# Nanobody variants against a Bacillota L,D-TPase

The target is an L,D-TPase catalytic domain-containing protein from Bacillota.

Target sequence: MNPIPQRKIMIRRSSRQIELYDGNQLLACYPCAVGKNATPTPLGNYAVSTKVINPGGAFGTRWLGLSLPDYGIHGTNKPSSIGTQASLGCIRMHNHHVEALYNQVGVGTPVVITE

Starting nanobody, numbered sequentially along the chain: EVQLVESGGGLVQAGGSLRLFCAASGFTVSSYWISWLRQAPGKRREWVALIFPRDRTYYADSVKDRFTISRDNAKNTVSLQMNSLKPEDTAIYFCARWTYIRRGSDAYFDKYWGQGTQVTVSS

This is the structural model for those sequences.
């Protein structure tokens, strides 16, 4: 599937939020978990590189790989960690949230990780 | 061609340790997502641990802090150090290579795995 034009994912590391935009319009905001201080989620400008259904285990129901190797936005089998700095650098979401995000973005969708 | 051969299983008392090995041929373990899975009798195969090409690792909650996955690029092997074993850890353990397969706009991880190695933990 081609990326949906003008869509962008913003990840706010300090507030542990994922925002989905269409142009300048905020479509959704989801809580997430980000990396621990010792293994911080790297700031930068990336893109969705892969979209995977049902990866399972710690990754829950969806995996959205980033253009940063070995990093992704994914579900979880540990929902109590959402909203915290609990990961080794990946971005965790509730399964139903990442499922919704998955359906609204494509490979190539920009992903910006900021404070 | 592509082969994964698990070894190191056996019978061990609860509280004991085992180290499993996964020998790969036909591909380089450092280029793929490699995981350990396990299947207890009558249960579905479950994910245990995963190592990424750049040595990031993930664990199932049931084994976190007791199991350690690691890779030896020179020997083209992946290992699973299992400490503080419990009877609940009794299973056939499989090493798996994750392969990305595109199907239209979606993708799936297809897992290629070996024949497994039996781990039996007695109380």
């Amino acid at each position: 599937m081609n990326p949906i034009p003008q869509r962008k994912i913003m990840i706010r590391r300090s507030s542990r939020q994922i925002e989905l935009y269409d142009g300048n319009q905020l479509l959704a905001c989801y809580p997430c978990a980000v990396g621990k201080n010792a293994t911080p989620t790297p700031l930068g400008n990336y893109a969705v590189s892969t979209k995977v259904i049902n990866p399972g285990g710690a990754f829950g129901t969806r995996w959205l790989g980033l253009s940063l190797p070995d990093y992704g936005i994914h579900g979880t089998n540990k929902p109590s960690s959402i909203g915290t700095q609990a990961s080794l650098g990946c971005i965790r979401m509730h399964n139903h949230h990442v499922e919704a995000l998955y359906n609204q973005v494509g490979v190539g969708t920009p992903v910006v990780i900021t404070e | 061609e592509v082969q994964l051969v698990e070894s190191g299983g056996g019978l061990v008392q609860a509280g004991g340790s085992l180290r499993l090995f996964c020998a790969a041929s036909g591909f380089t373990v450092s280029s793929y997502w490699i995981s350990w899975l396990r299947q207890a009798p009558g249960k579905r195969r479950e994910w245990v641990a995963l190592i990424f090409p750049r040595d990031r690792t993930y664990y199932a909650d049931s084994v976190k802090d007791r199991f350690t996955i690691s890779r030896d690029n020179a020997k083209n092997t992946v290992s699973l150090q299992m400490n503080s074993l419990k009877p609940e850890d009794t299973a056939i353990y499989f090493c798996a290579r994750w392969t990305y397969i595109r199907r239209g706009s979606d993708a799936y991880f297809d897992k290629y795995w070996g024949q497994g190695t039996q781990v039996t933990v007695s109380s």

Every structure and effect on binding here is a computed prediction, presumably a reasonable guess, and none has been measured.

## Candidate 1

With the starting nanobody as the reference, what follows from changing W to F at position 33, in CDR1?

Result: Predicted affinity decreases. The binder's W33 rests against the target's F59 and W63, whereas the candidate cannot be placed reliably on the target. The smaller ring probably covers too little of this aromatic patch, and W33 stays.

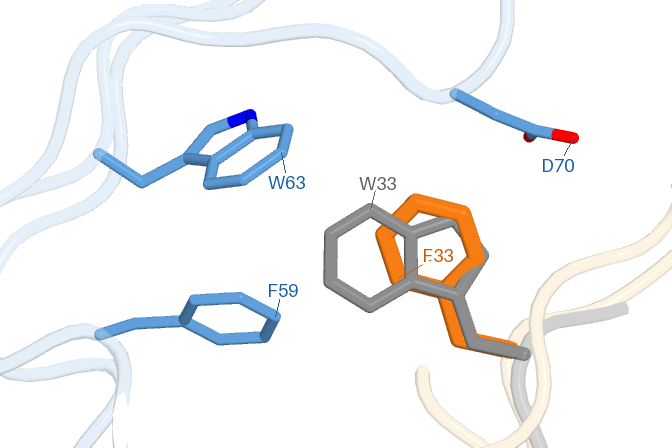
W to F at position 33, with the old side chain gray, the new one orange, and target residues F59, W63 and D70 blue. In every panel, a dashed line is a polar contact in that particular model; some don't hold up in repeat predictions, and the text doesn't count them.

## Candidate 2

What is the effect of Y to L at position 100, in CDR3?

Result: Predicted affinity increases, and this candidate becomes the reference. Y100 lay against target T50 and V52, which leucine only grazes. Binder W47 also loses contact with target G57, as does binder Y108 with target I53. These losses do not explain the gain.

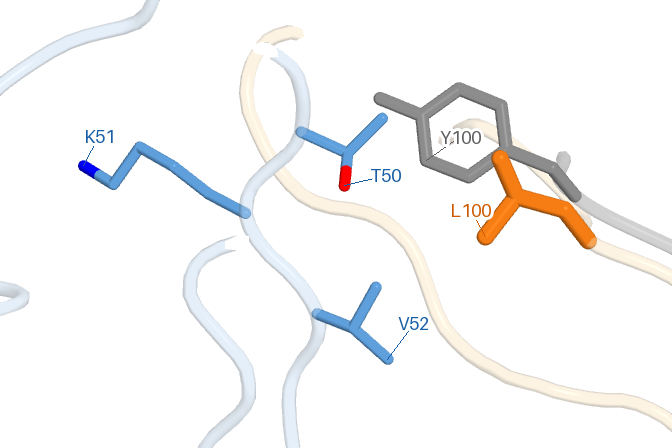
Y to L at position 100, beside target T50, K51 and V52.

## Candidate 3

How does the design respond to T to E at position 57, in CDR2?

Result: Predicted affinity is essentially unchanged. Threonine and glutamate both just brush target L88, so the added charge seems to have little to interact with. The reference keeps T57.

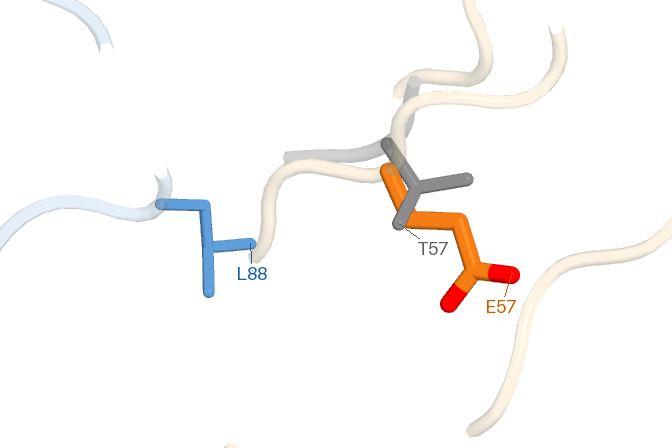
T to E at position 57, beside target L88.

## Candidate 4

What happens when CDR2 takes both F to R at position 52 and T to Y at position 57?

Result: Predicted affinity decreases sharply, and neither change is kept. In the reference, F52 sits against target F59, W63 and D70, while T57 hardly reaches target L88. No dependable binding arrangement emerges for the candidate. Arginine could in principle pair with D70, but burying its charge against aromatic rings may be costly. The effects of the two changes cannot be separated.

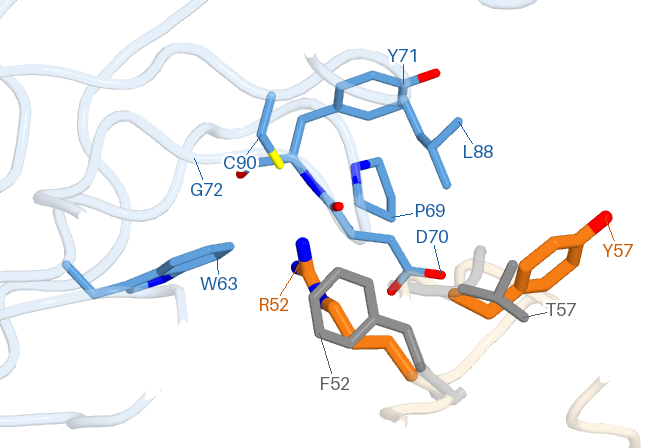
F to R at position 52 and T to Y at position 57, overlaid on the reference pose near target W63, D70, Y71 and L88.

## Candidate 5

What does D to G at position 55, in CDR2, do?

Result: Predicted affinity increases, making this the new reference. D55 made only marginal contact with target D70, whereas G55 hydrogen-bonds to it through the backbone. Binder R56 gains a backbone hydrogen bond to D70 too, and binder Y58 exchanges its contact with target C90 for a hydrogen bond to target R92. Glycine plausibly removes repulsion between two acidic side chains and lets the loop settle around D70.

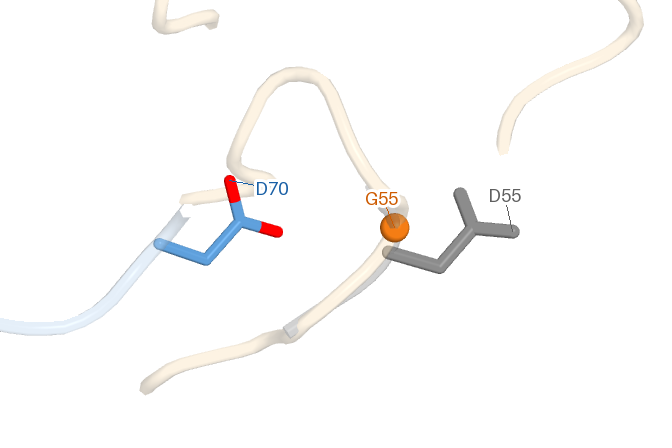
D to G at position 55, beside target D70.

## Candidate 6

How does R to S at position 56, in CDR2, compare with the reference?

Result: Predicted affinity decreases, so R56 stays. Besides contacting target D70, arginine lies along target Y71 and hydrogen-bonds to both Y71 and the backbone of target L88. Serine holds D70 through its backbone and side chain but reaches neither of the others, and the bond from binder Y58 to target R92 disappears. The length of arginine, and perhaps its charge, appears to matter.

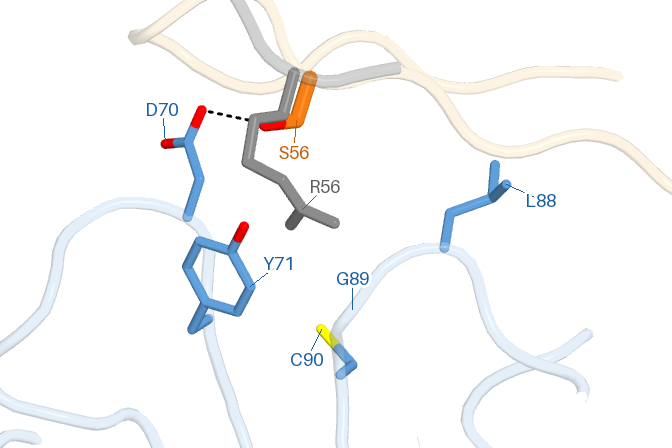
R to S at position 56, near target D70, Y71 and L88.

## Candidate 7

What comes of combining R to K at position 54 with Y to E at position 58, both in CDR2?

Result: Predicted affinity increases, and both changes enter the reference. K54 keeps the positive charge, along with the packing and backbone hydrogen bond to target D70, but loses contact with target P69. Y58 lay against target F59 and H74 and hydrogen-bonded to target R92, while E58 merely skims target L88 and C90. The contacts offer no clear reason for the gain, and neither change can be credited alone.

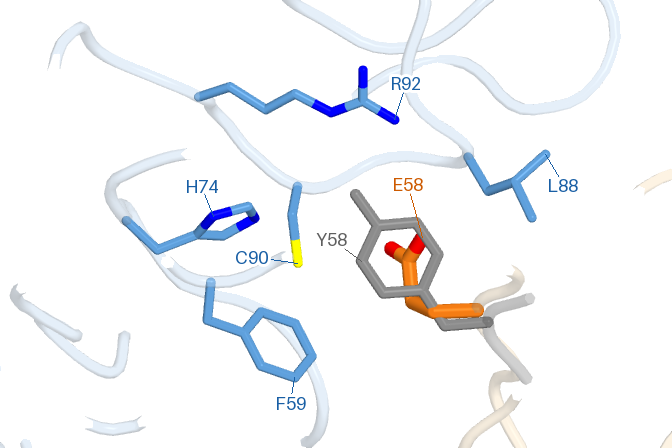
Y to E at position 58, among target F59, H74, L88, C90 and R92.

## Candidate 8

What if F to R at position 52 is paired with G to A at position 55, in CDR2?

Result: There is a large decrease in predicted affinity, and the reference stands. F52 met target F59, W63 and D70, and the G55 backbone bonded to D70, but the candidate has no trustworthy placement. Arginine at 52 is shared with candidate 4, which makes it a suspect without isolating it. Alanine might also restrict a backbone shape that glycine allows.

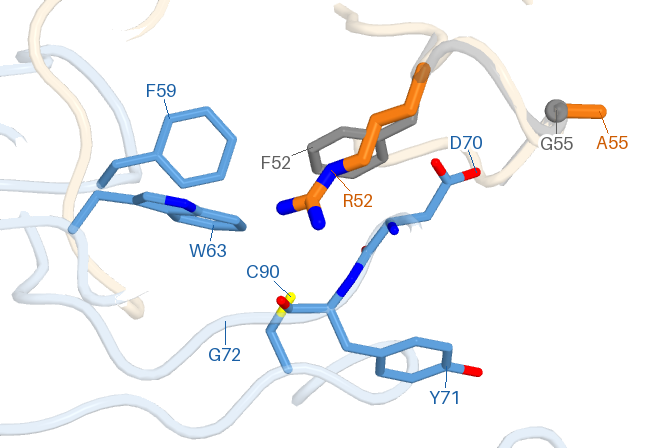
F to R at position 52 and G to A at position 55, overlaid on the reference pose near target F59, W63 and D70.

## Candidate 9

What is the consequence of S to D at position 105, in CDR3?

Result: Predicted affinity holds about level. Serine lightly touches target K51, and aspartate adds only glancing contacts with target G106 and V107. No salt bridge to K51 appears, which suggests a peripheral position. S105 is retained.

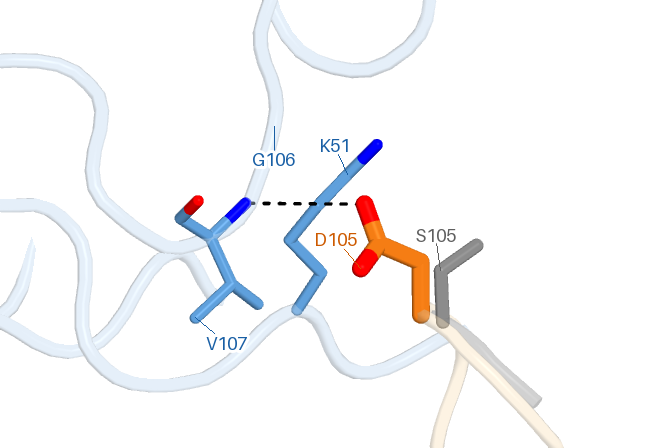
S to D at position 105, near target K51, G106 and V107.

## Candidate 10

How does the binder fare with E to Y at position 58, in CDR2, and D to W at position 106, in CDR3?

Result: Predicted affinity decreases greatly, and both changes are dropped. E58 had only faint contact with target L88 and C90, whereas D106 pressed against target I53 and Y102 and hydrogen-bonded to the latter. The candidate's complex is too uncertain to read. Earlier references accommodated Y58, so the bulky tryptophan may be the difficulty, though it is not tested alone.

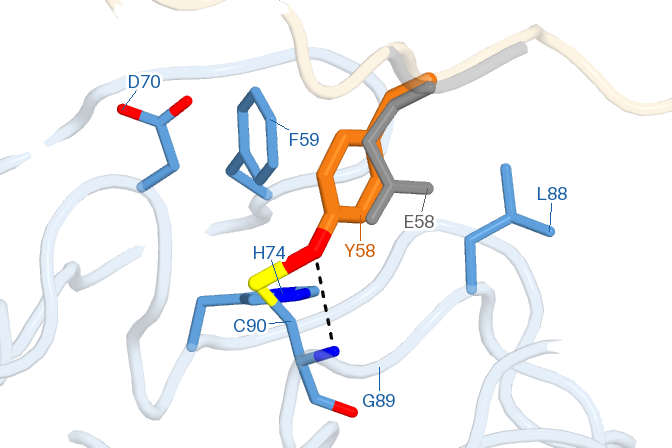
E to Y at position 58, near target F59, H74, L88 and C90.

## Candidate 11

What follows from R to A at position 102, in CDR3?

Result: Predicted affinity decreases. Binder R102 only grazes target S49, and alanine makes no consistent contact. Packing against target V52 passes from binder A107 to L100. Arginine may help through loop shape or charge, since its direct contact explains little. It remains in the reference.

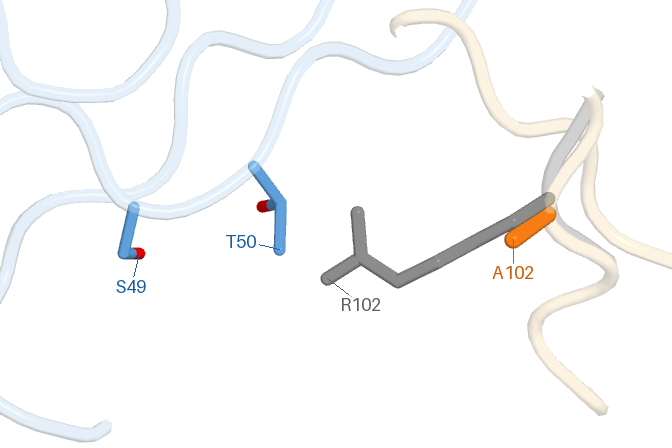
R to A at position 102, near target S49 and T50.

## Candidate 12

What does D to N at position 106, in CDR3, do?

Result: The change decreases predicted affinity and is not kept. Like aspartate, asparagine sits against target I53 and Y102 and hydrogen-bonds to Y102, so the contacts do not account for the difference. A charged carboxylate may be the better acceptor for the tyrosine hydroxyl.

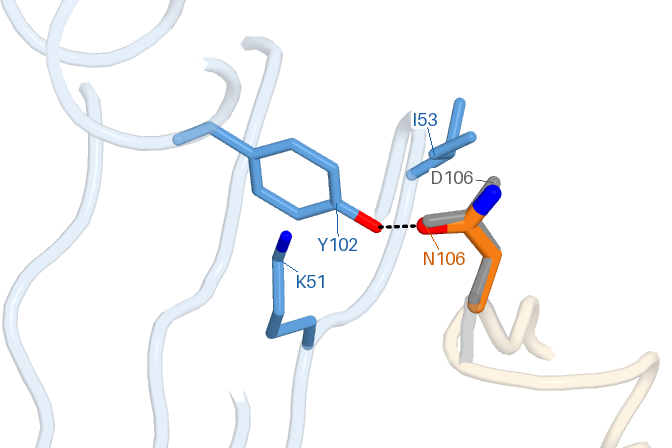
D to N at position 106, near target K51, I53 and Y102.

## Candidate 13

How does the design respond to F to S at position 52, in CDR2?

Result: Predicted affinity decreases steeply, and F52 stays. Its ring spanned target F59, W63 and D70, and with serine no convincing complex is found. This single change shows the predicted importance of F52. Together with the arginine candidates, it suggests that the site needs a large nonpolar face.

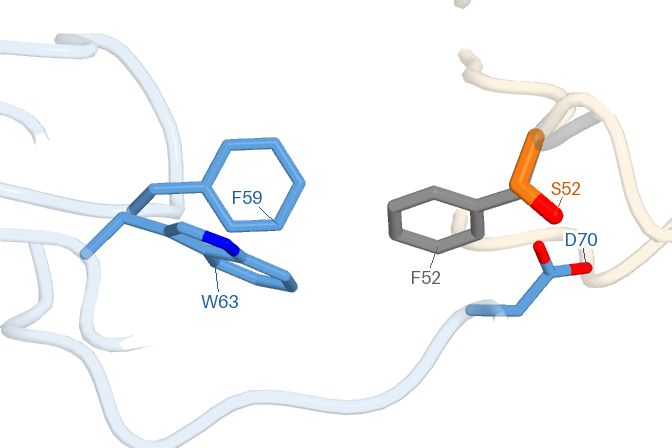
F to S at position 52, overlaid on the reference pose beside target F59, W63 and D70.

## Candidate 14

What happens with K to S at position 54, in CDR2, together with R to G at position 102, in CDR3?

Result: A large decrease in predicted affinity leaves the reference as it was. K54 packed against target D70 and bonded to it through the backbone, but S54 has no lasting contact. G102 brushes target T50, where R102 brushed S49.

The binder also seems to shift. Its F52 leaves target F59 and W63, and its G55 loses the bond to D70. Its W33 now touches and hydrogen-bonds to D70, and its E58 meets target S87. Both changes remove a positive charge, and either or both could be responsible.

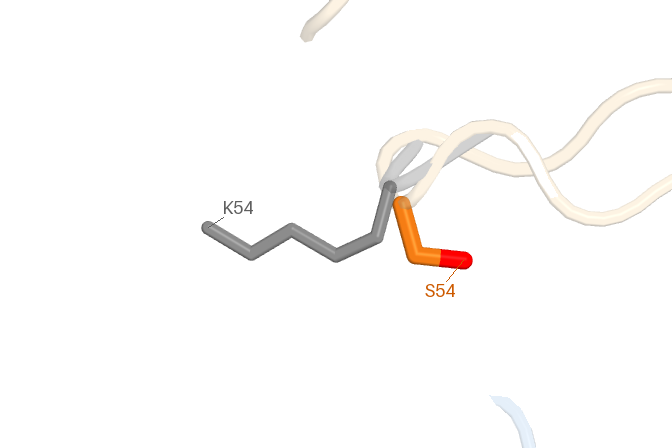
K to S at position 54, with the reference binder overlaid on the candidate's pose and no target residue near enough to draw.

## Candidate 15

What is the effect of W to I at position 33, in CDR1, plus K to S at position 111, in CDR3?

Result: Predicted affinity decreases sharply, so neither change is adopted. W33 covered target F59 and W63, and K111 hydrogen-bonded to the backbone of target P55. The candidate cannot be positioned with confidence. Isoleucine lacks the broad ring and serine lacks the reach of lysine, so both may contribute.

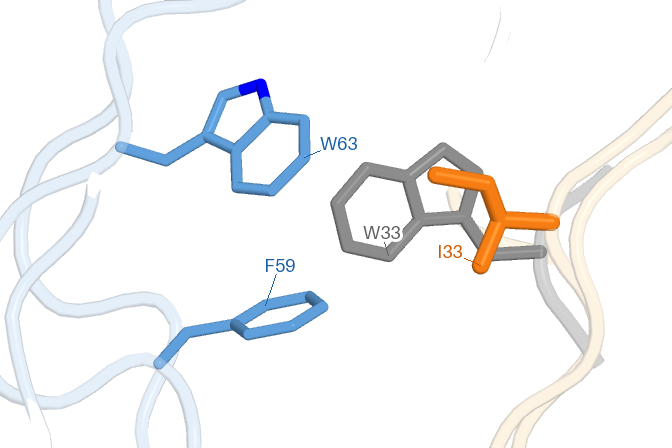
W to I at position 33, beside target F59 and W63.

## Candidate 16

How does W to L at position 33, in CDR1, compare with the reference?

Result: Predicted affinity decreases by a wide margin, and W33 is kept. Leucine still meets target F59 but no longer reaches target W63. As with phenylalanine and isoleucine, being hydrophobic appears insufficient, and the breadth of tryptophan is probably needed to engage both rings.

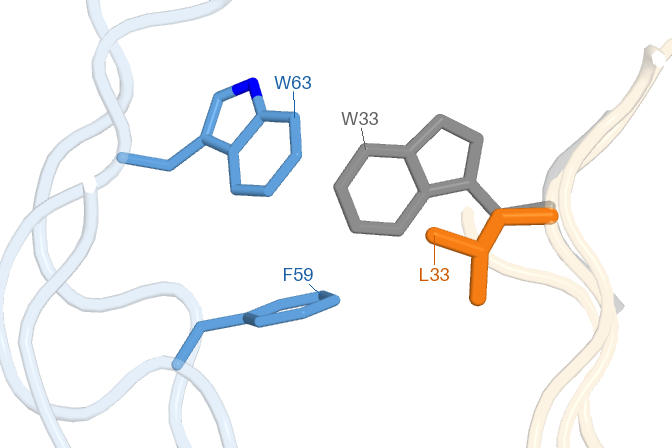
W to L at position 33, beside target F59 and W63.

## The final design and what the target favors

Candidate 7 is the best design overall. It carries R to K at position 54, D to G at position 55, Y to E at position 58 and Y to L at position 100. Its predicted affinity is far higher than that of the start, and its interface is modelled with moderate confidence.

Final sequence: EVQLVESGGGLVQAGGSLRLFCAASGFTVSSYWISWLRQAPGKRREWVALIFPKGRTEYADSVKDRFTISRDNAKNTVSLQMNSLKPEDTAIYFCARWTLIRRGSDAYFDKYWGQGTQVTVSS

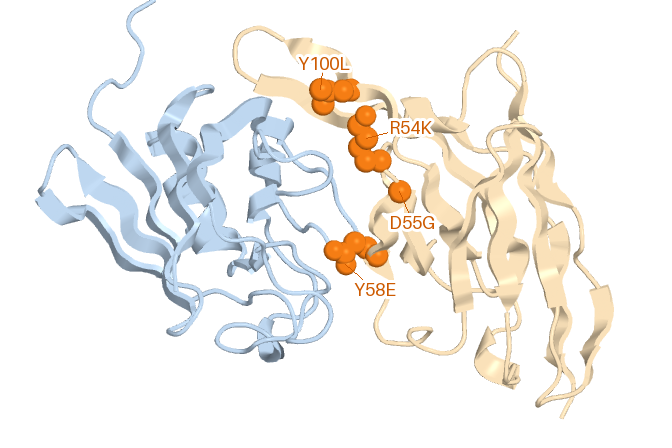
The whole final complex, with the target pale blue, the binder pale orange and the side chains that differ from the start as orange spheres.

The predictions favor large aromatic side chains over target F59 and W63, with tryptophan at binder position 33 and phenylalanine at 52. Binder L50 and W98, which were not varied, also pack against F59.

Around target D70, they favor a CDR2 loop that offers backbone hydrogen bonds from positions 54 to 56, with glycine at 55, a long arginine at 56 and probably a basic residue at 54. K54 and E58 are supported only as a pair.

In CDR3, binder A107 pairs with the backbone of target K51 and I53, and binder F109 rests on target V52 and P55. The predictions prefer aspartate at 106, facing target Y102, and, for less evident reasons, leucine at 100 and arginine at 102.

They argue against shrinking binder residue 33, making 52 polar, shortening the arginines at 56 and 102, or neutralizing 106. An acidic side chain at 57 or 105 makes little predicted difference.